# A nanobody against the strand face of GldH

The gliding motility lipoprotein GldH from Cytophagales presents a site of mixed chemistry. Leucine, isoleucine and methionine lie along its strands beside an arginine and several acidic residues, with loops around the rim. A binder has to cover the nonpolar surface without stripping water from charges that it cannot then pair.

Target sequence: MNKSFAKMTLAFLVLSFTLASCGGSFYEKHEKVINKDDLPIWHISDVKKFTVDVKDNQAKYKLNLALRYASGVQKTNVSAYTLKLTTTTPSGKKTVKDYVIKLKDENGEFLGDPLGQIIDLMTLVEENYAFAETGKYTFEVIHNMPPNTSITGIMEAGLRIDQVENK

Starting nanobody (VHH): QVQLVESGGGLVQAGGSLRLSCAASGFDEKYAIMHWYRQAPGKEREWVAAIEGVFGSTHYADSVKGRFTISRDNAKNTVYLQMNSLKPEDTAVYYCNVKYREFFSPKKDYWGQGTQVTVSS

Predicted complex (target, then binder):
Amino acid sequence: MNKSFAKMTLAFLVLSFTLASCGGSFYEKHEKVINKDDLPIWHISDVKKFTVDVKDNQAKYKLNLALRYASGVQKTNVSAYTLKLTTTTPSGKKTVKDYVIKLKDENGEFLGDPLGQIIDLMTLVEENYAFAETGKYTFEVIHNMPPNTSITGIMEAGLRIDQVENK
Amino acid sequence: QVQLVESGGGLVQAGGSLRLSCAASGFDEKYAIMHWYRQAPGKEREWVAAIEGVFGSTHYADSVKGRFTISRDNAKNTVYLQMNSLKPEDTAVYYCNVKYREFFSPKKDYWGQGTQVTVSS
């Protein structure tokens, strides 16, 4: 005997569960270098700022610095750039650290993912980064290539932060 | 919205010249590579020429070097292919193509509808 199932349309709505997005970044943003005379010239006064809201300071994170660069510009013949990262905590504490970003491998071949002369390069700079506080952090990035106050060939700089799985 | 519209194809005698145009919009051309490809009947599509966005560097397939010139007019959002000394084997549908990506995004690859070039002997 079949009972009519009046549609239990209100039954349970059930949970529409959303699958937790696995493998997406916790934070990713990039900023274009200010061009002069249609050239990608990055002056140290052109500070790239990233604001990151950290809610879980028990987790560990990977920090990546990203560059978009033009492989055809070799005026300084550099194989790496040093970037200065200034981190300001929610309470105002500052730390400054330099990171060397290699552009070429041991064979002199350009690192990163090319599209023609433009290369996107992601460099892991911290594998198990801990945030001591929760709240809004400010990351500031400039190049540190003394004696140069400007460098050519960098078109964009970015920050990507991934949460480490299984904290 | 990326839009690529080719024009300027037609029938031409061997040894003649033709200029193709590709009206292109919907992307930042500084970060793109504009291409011409061609496809003859029964053949695979082949690359012909490219122009880089950042510095305007040009590249050519060996079969067209010295005869074809790719150029760009950013004020008109147009890429050109000047084809000189045309040969019957240049007969094909010519396609405009753009390859670009936003920083750390998947590469994007867009094609125009094509324009027919027919070179009679």
């Amino acid at each position: 005997m079949n009972k009519s199932f009046a549609k239990m349309t209100l039954a349970f709505l059930v949970l529409s569960f959303t699958l937790a997005s696995c493998g997406g970044s916790f934070y990713e943003k990039h900023e274009k270098v200010i061009n002069k005379d249609d050239l990608p010239i990055w002056h140290i006064s052109d500070v790239k700022k990233f604001t990151v809201d950290v809610k879980d300071n028990q987790a560990k994170y990977k920090l990546n610095l990203a560059l978009r660069y033009a492989s055809g510009v070799q005026k300084t013949n550099v194989s790496a750039y040093t970037l200065k990262l200034t981190t300001t905590t929610p309470s105002g504490k500052k730390t400054v650290k330099d990171y060397v970003i290699k552009l070429k491998d041991e064979n002199g071949e350009f690192l990163g993912d090319p599209l023609g002369q433009i290369i996107d390069l992601m460099t892991l700079v911290e594998e198990n980064y801990a945030f001591a506080e929760t709240g809004k952090y400010t990351f500031e990035v400039i190049h540190n290539m003394p004696p140069n106050t400007s460098i050519t060939g960098i078109m964009e700089a970015g920050l990507r932060i991934d949460q480490v799985e299984n904290k | 919205q990326v839009q690529l519209v080719e024009s300027g194809g037609g029938l031409v005698q061997a040894g003649g010249s033709l200029r193709l145009s590709c009206a292109a919009s919907g992307f930042d051309e500084k970060y793109a590579i504009m291409h011409w490809y061609r496809q003859a009947p029964g053949k695979e599509r082949e690359w012909v020429a490219a122009i880089e966005g950042v510095f305007g560097s040009t590249h050519y397939a060996d079969s067209v070097k010295g005869r074809f010139t790719i150029s760009r007019d950013n004020a008109k959002n147009t890429v050109y292919l000047q084809m000189n000394s045309l040969k019957p084997e240049d007969t094909a549908v010519y396609y405009c193509n753009v390859k670009y990506r936003e920083f750390f995004s998947p590469k994007k690859d867009y094609w125009g509808q094509g324009t027919q070039v027919t070179v009679s002997s």

Every structure and outcome here comes from computed predictions, and none from measurement. Numbering is sequential along each chain, with no antibody scheme applied. Each trial makes several swaps in the reference, the best design so far, which at first is the starting nanobody.

## The central strands and the CDR2 rim

Trial 1. Applied to the reference, Ile33→Phe/Glu52→Arg/Phe103→Leu is predicted to disfavor binding strongly. In the reference, binder Ile33 in CDR1 rests on target Leu115, and binder Glu52 in CDR2 hydrogen-bonds to the backbone of target Gln117. Binder Phe103 in CDR3 lies among target His30, Ala66, Leu67, Arg68, Asp120 and Glu156.

The variant has no reliable docked arrangement, so its contacts are unknown. Leucine may underfill the space of the ring, but the added bulk at 33 and the reversed charge at 52 could also be responsible. The reference stays.

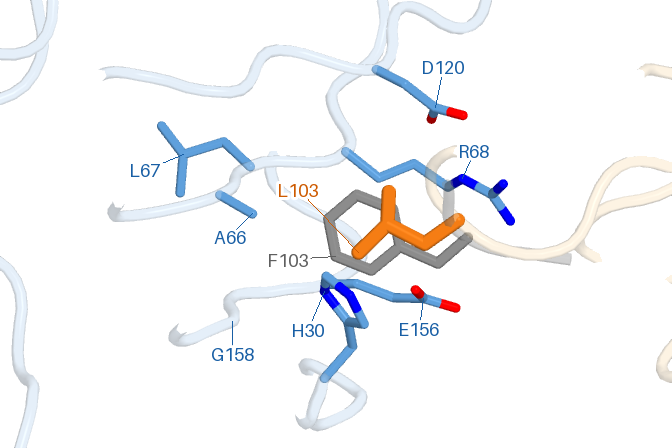
Phe103→Leu, with the old side chain in gray, the new one in orange, and target residues including Ala66, Arg68, Asp120 and Glu156 in blue. Here and below, any dashes link polar atoms that lie close in one sampled model; the text counts only contacts that most of the models share.

Trial 2. Set against the reference, the Glu52→Asp/Val54→Ile/Tyr100→Glu variant shows far inferior predicted binding. Binder Val54 normally sits against target Ile118 and Met155, while binder Tyr100 only grazes target Leu115. The variant cannot be placed with confidence. The shorter aspartate may fail to reach the backbone of target Gln117, or the new acid at 100 may be unwelcome at a site already rich in carboxylates. The swaps are dropped.

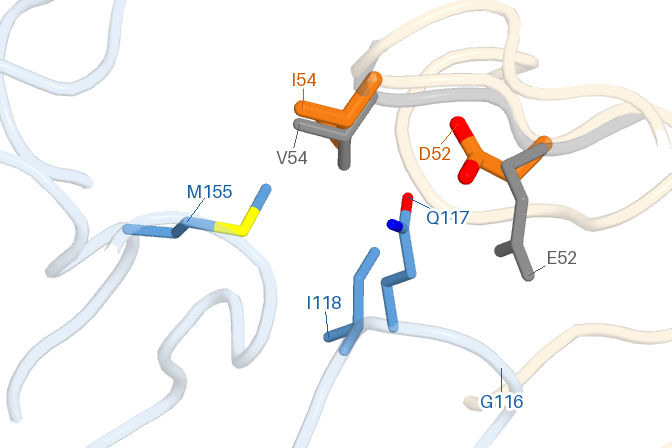
Val54→Ile and Glu52→Asp near target Gly116, Gln117, Ile118 and Met155, with the variant laid onto the earlier design's pose.

Trial 3. With Phe55→Ile/Ser57→Thr/Phe104→Trp, the nanobody is expected to bind about equally well. Binder Phe55 covers target Leu39, Ala70 and Val73, whereas isoleucine only brushes the rim. Binder Thr57 loses the hydrogen bond that serine makes to target Gln117.

Binder Trp104 keeps the backbone hydrogen bond to target Asp120 and the packing against Leu121 and Met122, trading target Ala66 for Asp113. These positions seem to tolerate some change, although gains and losses could be cancelling. The reference is unchanged.

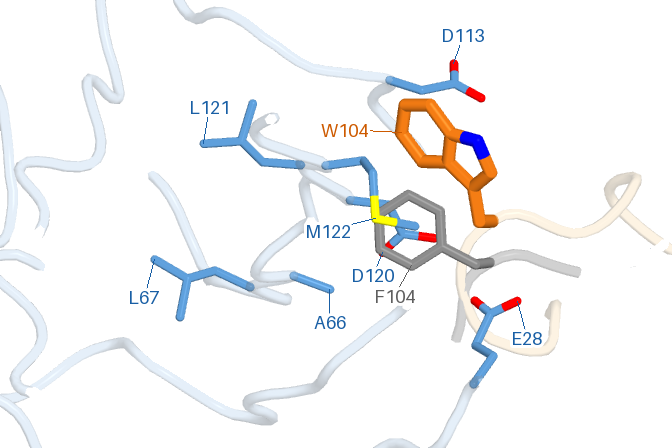
Phe104→Trp among target Ala66, Asp113, Asp120, Leu121 and Met122.

## CDR1 and CDR3 around target Arg68 and Leu115

Trial 4. Applied to the reference, Ile33→Ser/Phe103→Tyr disfavors modelled binding. No dependable pose emerges. Serine offers target Leu115 little nonpolar surface, and tyrosine adds a hydroxyl that needs both room and a hydrogen-bond partner where binder Phe103 sits. Either could account for the loss, and neither is kept.

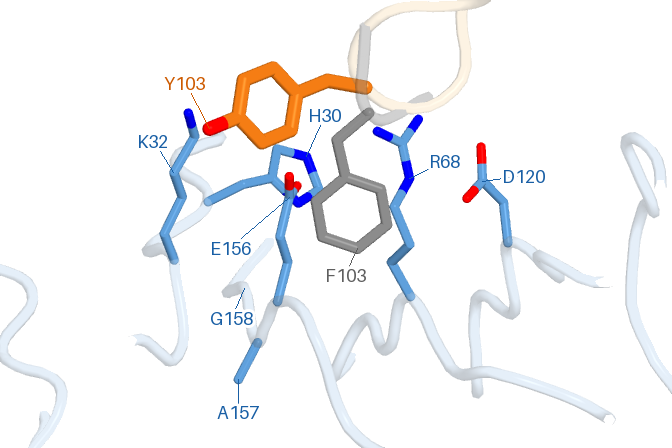
Phe103→Tyr beside target His30, Lys32, Arg68, Asp120 and Glu156.

Trial 5. The Tyr31→Gln/Ile33→Thr/Phe103→Lys variant is set against the reference, and its computed binding is far inferior. Binder Tyr31 ordinarily lies against target Lys32, Arg68 and Met155, whose long side chains suit a flat ring. All three swaps replace ring or aliphatic surface with more polar groups, and lysine would bring positive charge near target Arg68. These remain inferences, since the variant's placement is uncertain. The reference holds.

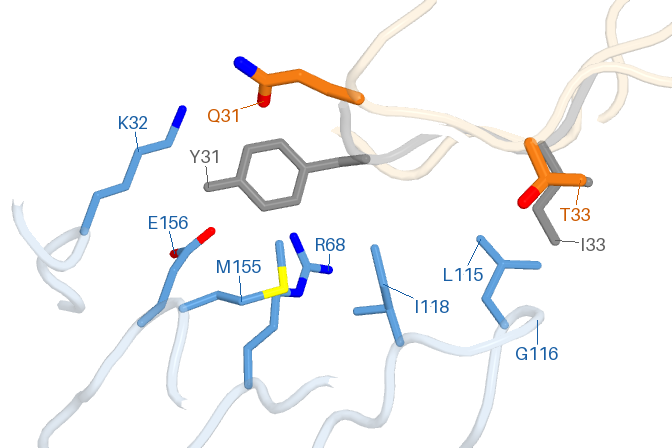
Tyr31→Gln and Ile33→Thr near target Lys32, Arg68, Leu115 and Met155, with the variant laid onto the earlier design's pose.

Trial 6. If Ile33→Tyr/Glu102→Gln/Phe104→His is made, the nanobody is predicted to bind worse. The pose shifts, and binder Tyr33 finds no lasting partner in place of target Leu115. Binder Gln102, like the glutamate before it, makes only glancing contact with target Arg68.

Binder His104 merely skims target Glu28, having lost both the phenylalanine's packing and its backbone hydrogen bond to target Asp120. A polar ring may suit that patch poorly, though the shift could equally begin at binder position 33. The swaps are discarded.

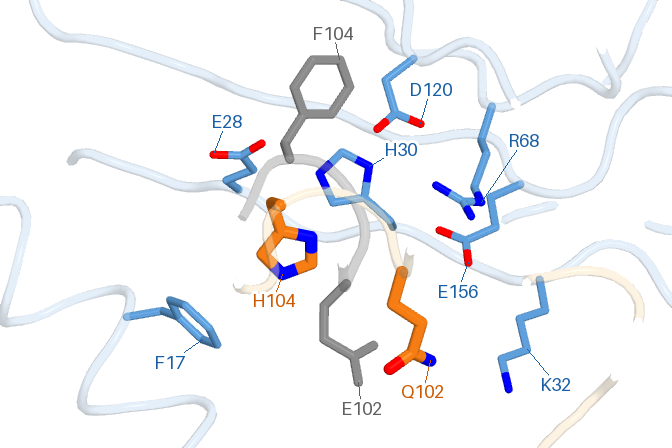
Phe104→His and Glu102→Gln with target Glu28, His30, Arg68 and Asp120.

Trial 7. Applied to the reference, Ile33→Leu/Arg101→Tyr sharply disfavors predicted binding. Binder Arg101 forms salt bridges with target Asp113 and Asp120, hydrogen-bonds to the Asp113 backbone and leans on target Leu115. Those acids probably offset its closeness to the like charge of target Arg68. Tyrosine cannot form salt bridges, which may be why no convincing complex appears, although the leucine swap is not tested separately. The reference stays.

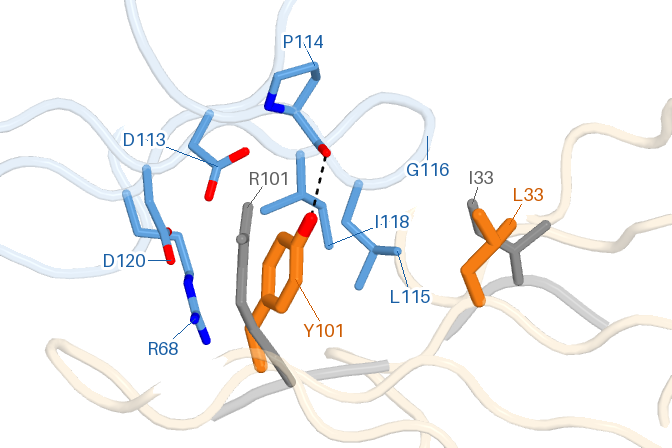
Arg101→Tyr and Ile33→Leu with target Arg68, Asp113, Leu115 and Asp120.

## The turn from target Leu115 to Gln117

Trial 8. Compared with the reference, the Glu52→Phe/Phe55→Asp variant has inferior modelled binding. Binder Phe52 settles against target Gly116 and Gln117 but cannot replace the glutamate's hydrogen bond. Binder Asp55 loses target Leu39 and Ala70 and scarcely reaches Val73 and Gln117. The likely trouble is a ring where a polar group was paired, together with a charge facing nonpolar surface. Neither swap is kept.

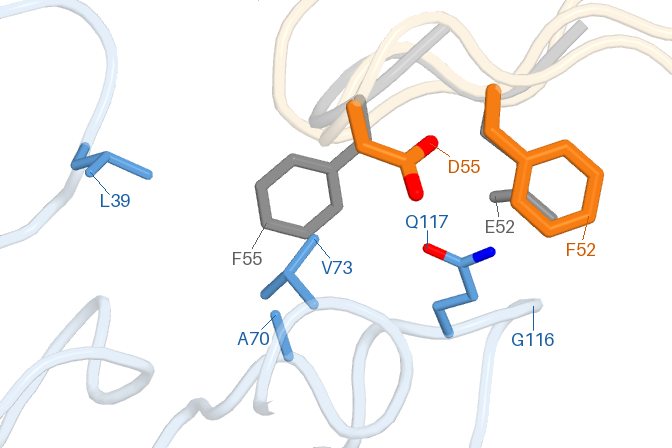
Phe55→Asp and Glu52→Phe beside target Leu39, Ala70, Val73, Gly116 and Gln117.

Trial 9. With Lys99→Tyr/Ser105→Ala, the nanobody is expected to bind better. Binder Lys99 hardly meets target Leu115, whereas tyrosine packs against it. Binder position 105 has no steady contact before or after. Elsewhere, binder Phe55 gains packing on target Gly72 and Gln117. The benefit might come from the ring, the removal of the lysine's charge or a change in loop shape. This variant becomes the reference.

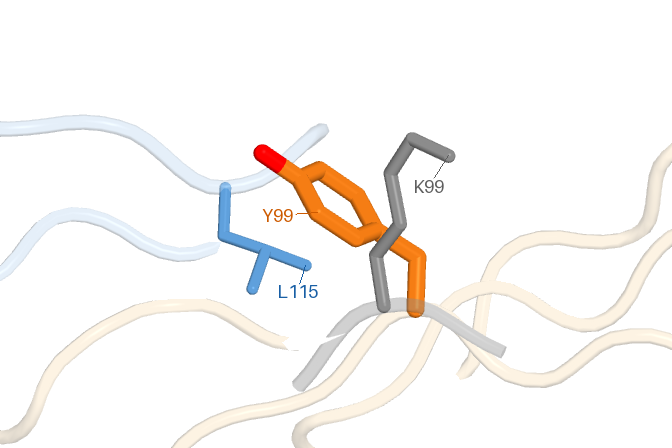
Lys99→Tyr next to target Leu115.

## The strand face and its flanks near target Pro40 and Met122

Trial 10. Applied to the reference, Val54→Trp/Ser57→Ile/Phe104→Ile is predicted to favor binding. Binder Trp54 retains target Ile118 and Met155, extends to Asp38 and Pro40, and hydrogen-bonds to the Asp38 backbone. An indole offers both reach and an NH donor, which valine's side chain lacks. Binder Ile57 packs against target Gln117 in place of the serine's hydrogen bond.

Binder Ile104 keeps the backbone bond to target Asp120 and the contact with Met122, and meets Tyr27 and Ala66 in place of Leu121. As the pose shifts, binder Tyr31 gains target Ile118 and binder Phe103 gains target Ala157, while binder Glu52 and Phe55 lose some packing. The tryptophan is a plausible contributor, but the trial does not isolate it. All three swaps enter the reference.

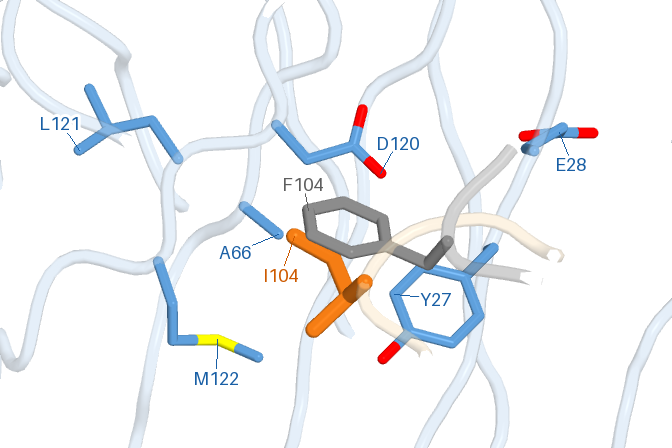
Phe104→Ile among target Tyr27, Ala66, Asp120, Leu121 and Met122.

Trial 11. The Ile33→Tyr/Phe103→Leu variant is set against the reference, and its predicted binding is far inferior. No trustworthy pose remains. As in trial 1, an aromatic residue replaces the isoleucine on target Leu115, and leucine replaces the ring spanning target Ala66, Arg68 and Glu156. The repeat suggests that this pairing is harmful even with binder Glu52 intact, without showing which swap matters more. The reference stands.

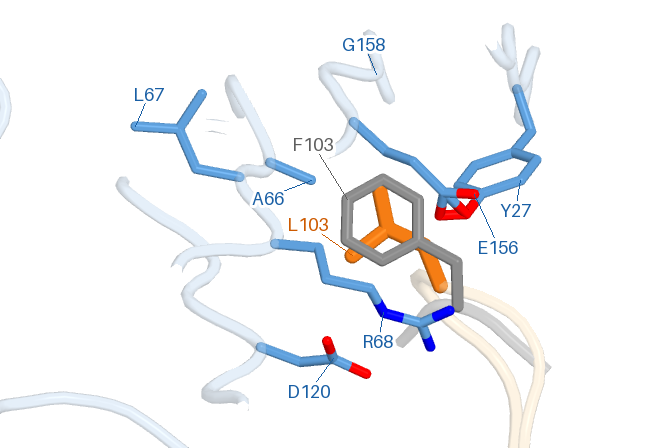
Phe103→Leu among target Tyr27, Ala66, Leu67, Arg68, Asp120 and Glu156.

Trial 12. If Glu29→Ile/Trp54→Tyr/Ile104→Leu is made, the nanobody is predicted to bind much worse. Binder position 29 has no steady contact either way. Binder Tyr54 leaves the tryptophan's partners for target Val73 and Gln117. Binder Leu104 still reaches target Ala66 and Met122 but loses the backbone bond to Asp120.

The whole nanobody moves, separating its Ile33 from target Leu115 and breaking the hydrogen bond from its Glu52 to target Gln117. New bonds from binder Lys30 to target Asp38 and from binder Tyr100 to target Arg68 apparently do not compensate. The swaps are dropped.

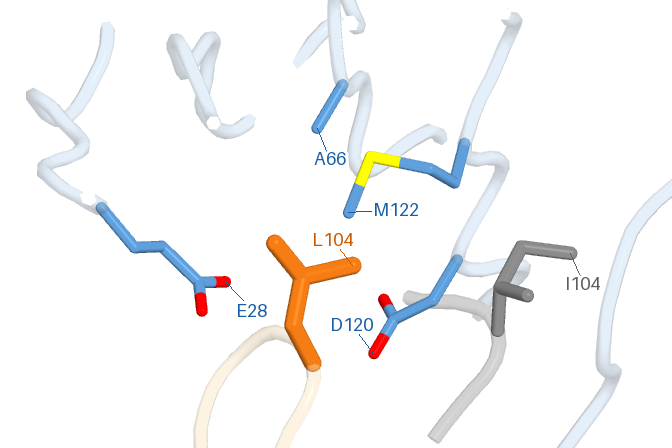
Ile104→Leu with target Glu28, Ala66, Asp120 and Met122, the old binder laid onto the new pose.

## Target Leu115 and the neighboring aspartates

Trial 13. Applied to the reference, Glu29→Phe/Tyr99→Asp favors computed binding. Binder Phe29 makes no steady contact, and binder Asp99 only grazes target Leu115, so the tyrosine's packing there appears dispensable. Binder Arg101 gains a hydrogen bond to the backbone of target Ile118 and loses packing on Asp113 while keeping that salt bridge. The contacts at the swapped positions do not explain the gain, which may be an indirect effect on the loops. Both swaps are carried forward.

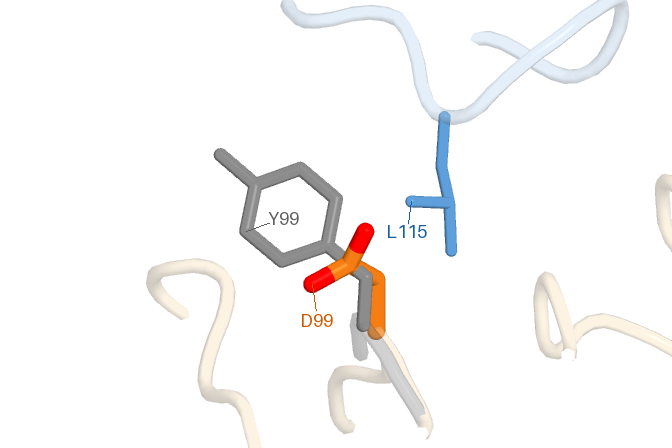
Tyr99→Asp beside target Leu115, the old binder laid onto the new pose.

Trial 14. Set against the reference, the Tyr31→Gln/Arg101→Phe variant shows far inferior modelled binding. Binder Tyr31 by now packs against target Arg68, Ile118 and Met155 and hydrogen-bonds to Glu156. Glutamine lacks its broad face, and phenylalanine at 101 cannot pair with target Asp113 and Asp120. Either loss could explain why the variant has no well-defined pose. The reference is retained.

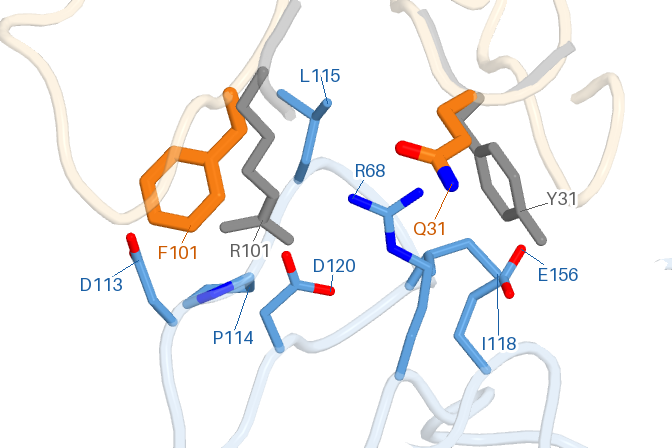
Arg101→Phe and Tyr31→Gln near target Arg68, Asp113, Asp120 and Glu156, with the variant laid onto the earlier design's pose.

Trial 15. With Tyr31→Arg/Ile33→Pro, the nanobody is expected to bind much worse. Arginine would place a positive charge beside target Arg68, while proline removes a backbone NH and may distort the binder where it meets target Leu115. The complex is too uncertain to confirm either idea, and the swaps are not kept.

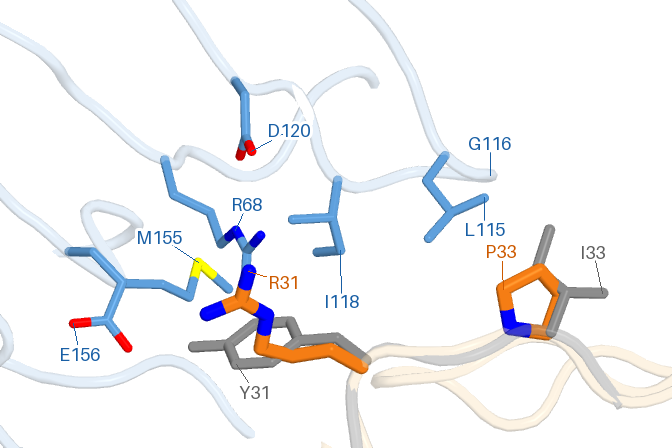
Tyr31→Arg and Ile33→Pro near target Arg68, Leu115, Ile118 and Met155, with the variant laid onto the earlier design's pose.

## The whole interface

The best design is the one from trial 13. It differs from the start by Glu29→Phe/Val54→Trp/Ser57→Ile/Lys99→Asp/Phe104→Ile/Ser105→Ala. Its predicted binding is far better than that of the starting nanobody, and its interface is modelled with confidence.

Final sequence: QVQLVESGGGLVQAGGSLRLSCAASGFDFKYAIMHWYRQAPGKEREWVAAIEGWFGITHYADSVKGRFTISRDNAKNTVYLQMNSLKPEDTAVYYCNVDYREFIAPKKDYWGQGTQVTVSS

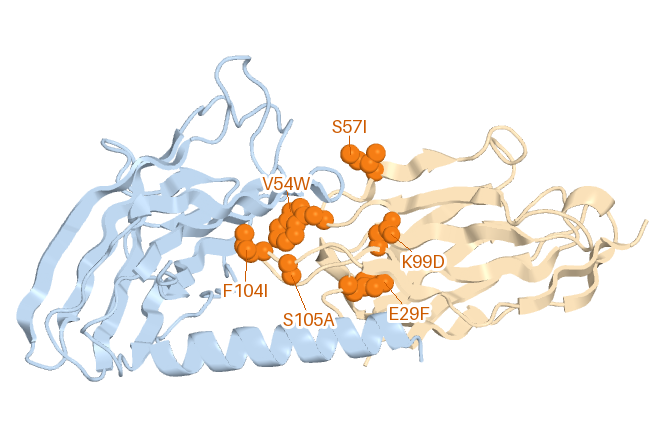
The final complex, with the target in pale blue, the binder in pale orange and the side chains that differ from the start as orange spheres.

The predictions favor a CDR3 that combines charge pairing with close packing. Binder Arg101 bridges target Asp113 and Asp120, and binder Lys107 also pairs with target Asp113. Binder Phe103 lays its ring across the central strands. Binder position 104 suits a hydrophobic residue that preserves the backbone bond to target Asp120, as isoleucine, phenylalanine and tryptophan do.

In CDR1, the favored residues are Tyr31, over target Arg68 and Met155, and Ile33, on target Leu115. In CDR2 they are Glu52, bonded to the backbone of target Gln117, and the largely nonpolar Trp54, Phe55 and Ile57 along the rim. Binder positions 29, 99 and 105 change in improved designs but end with little or no direct contact.

The predictions argue against replacing binder Tyr31, Ile33, Glu52, Arg101 or Phe103, against an acid at 55, and against histidine or leucine at 104. Because every swap comes with others, these warnings rest on combinations. Even swaps that look conservative appear in variants with much poorer predicted binding, so the favored course is to preserve the central contacts and extend packing at their edges.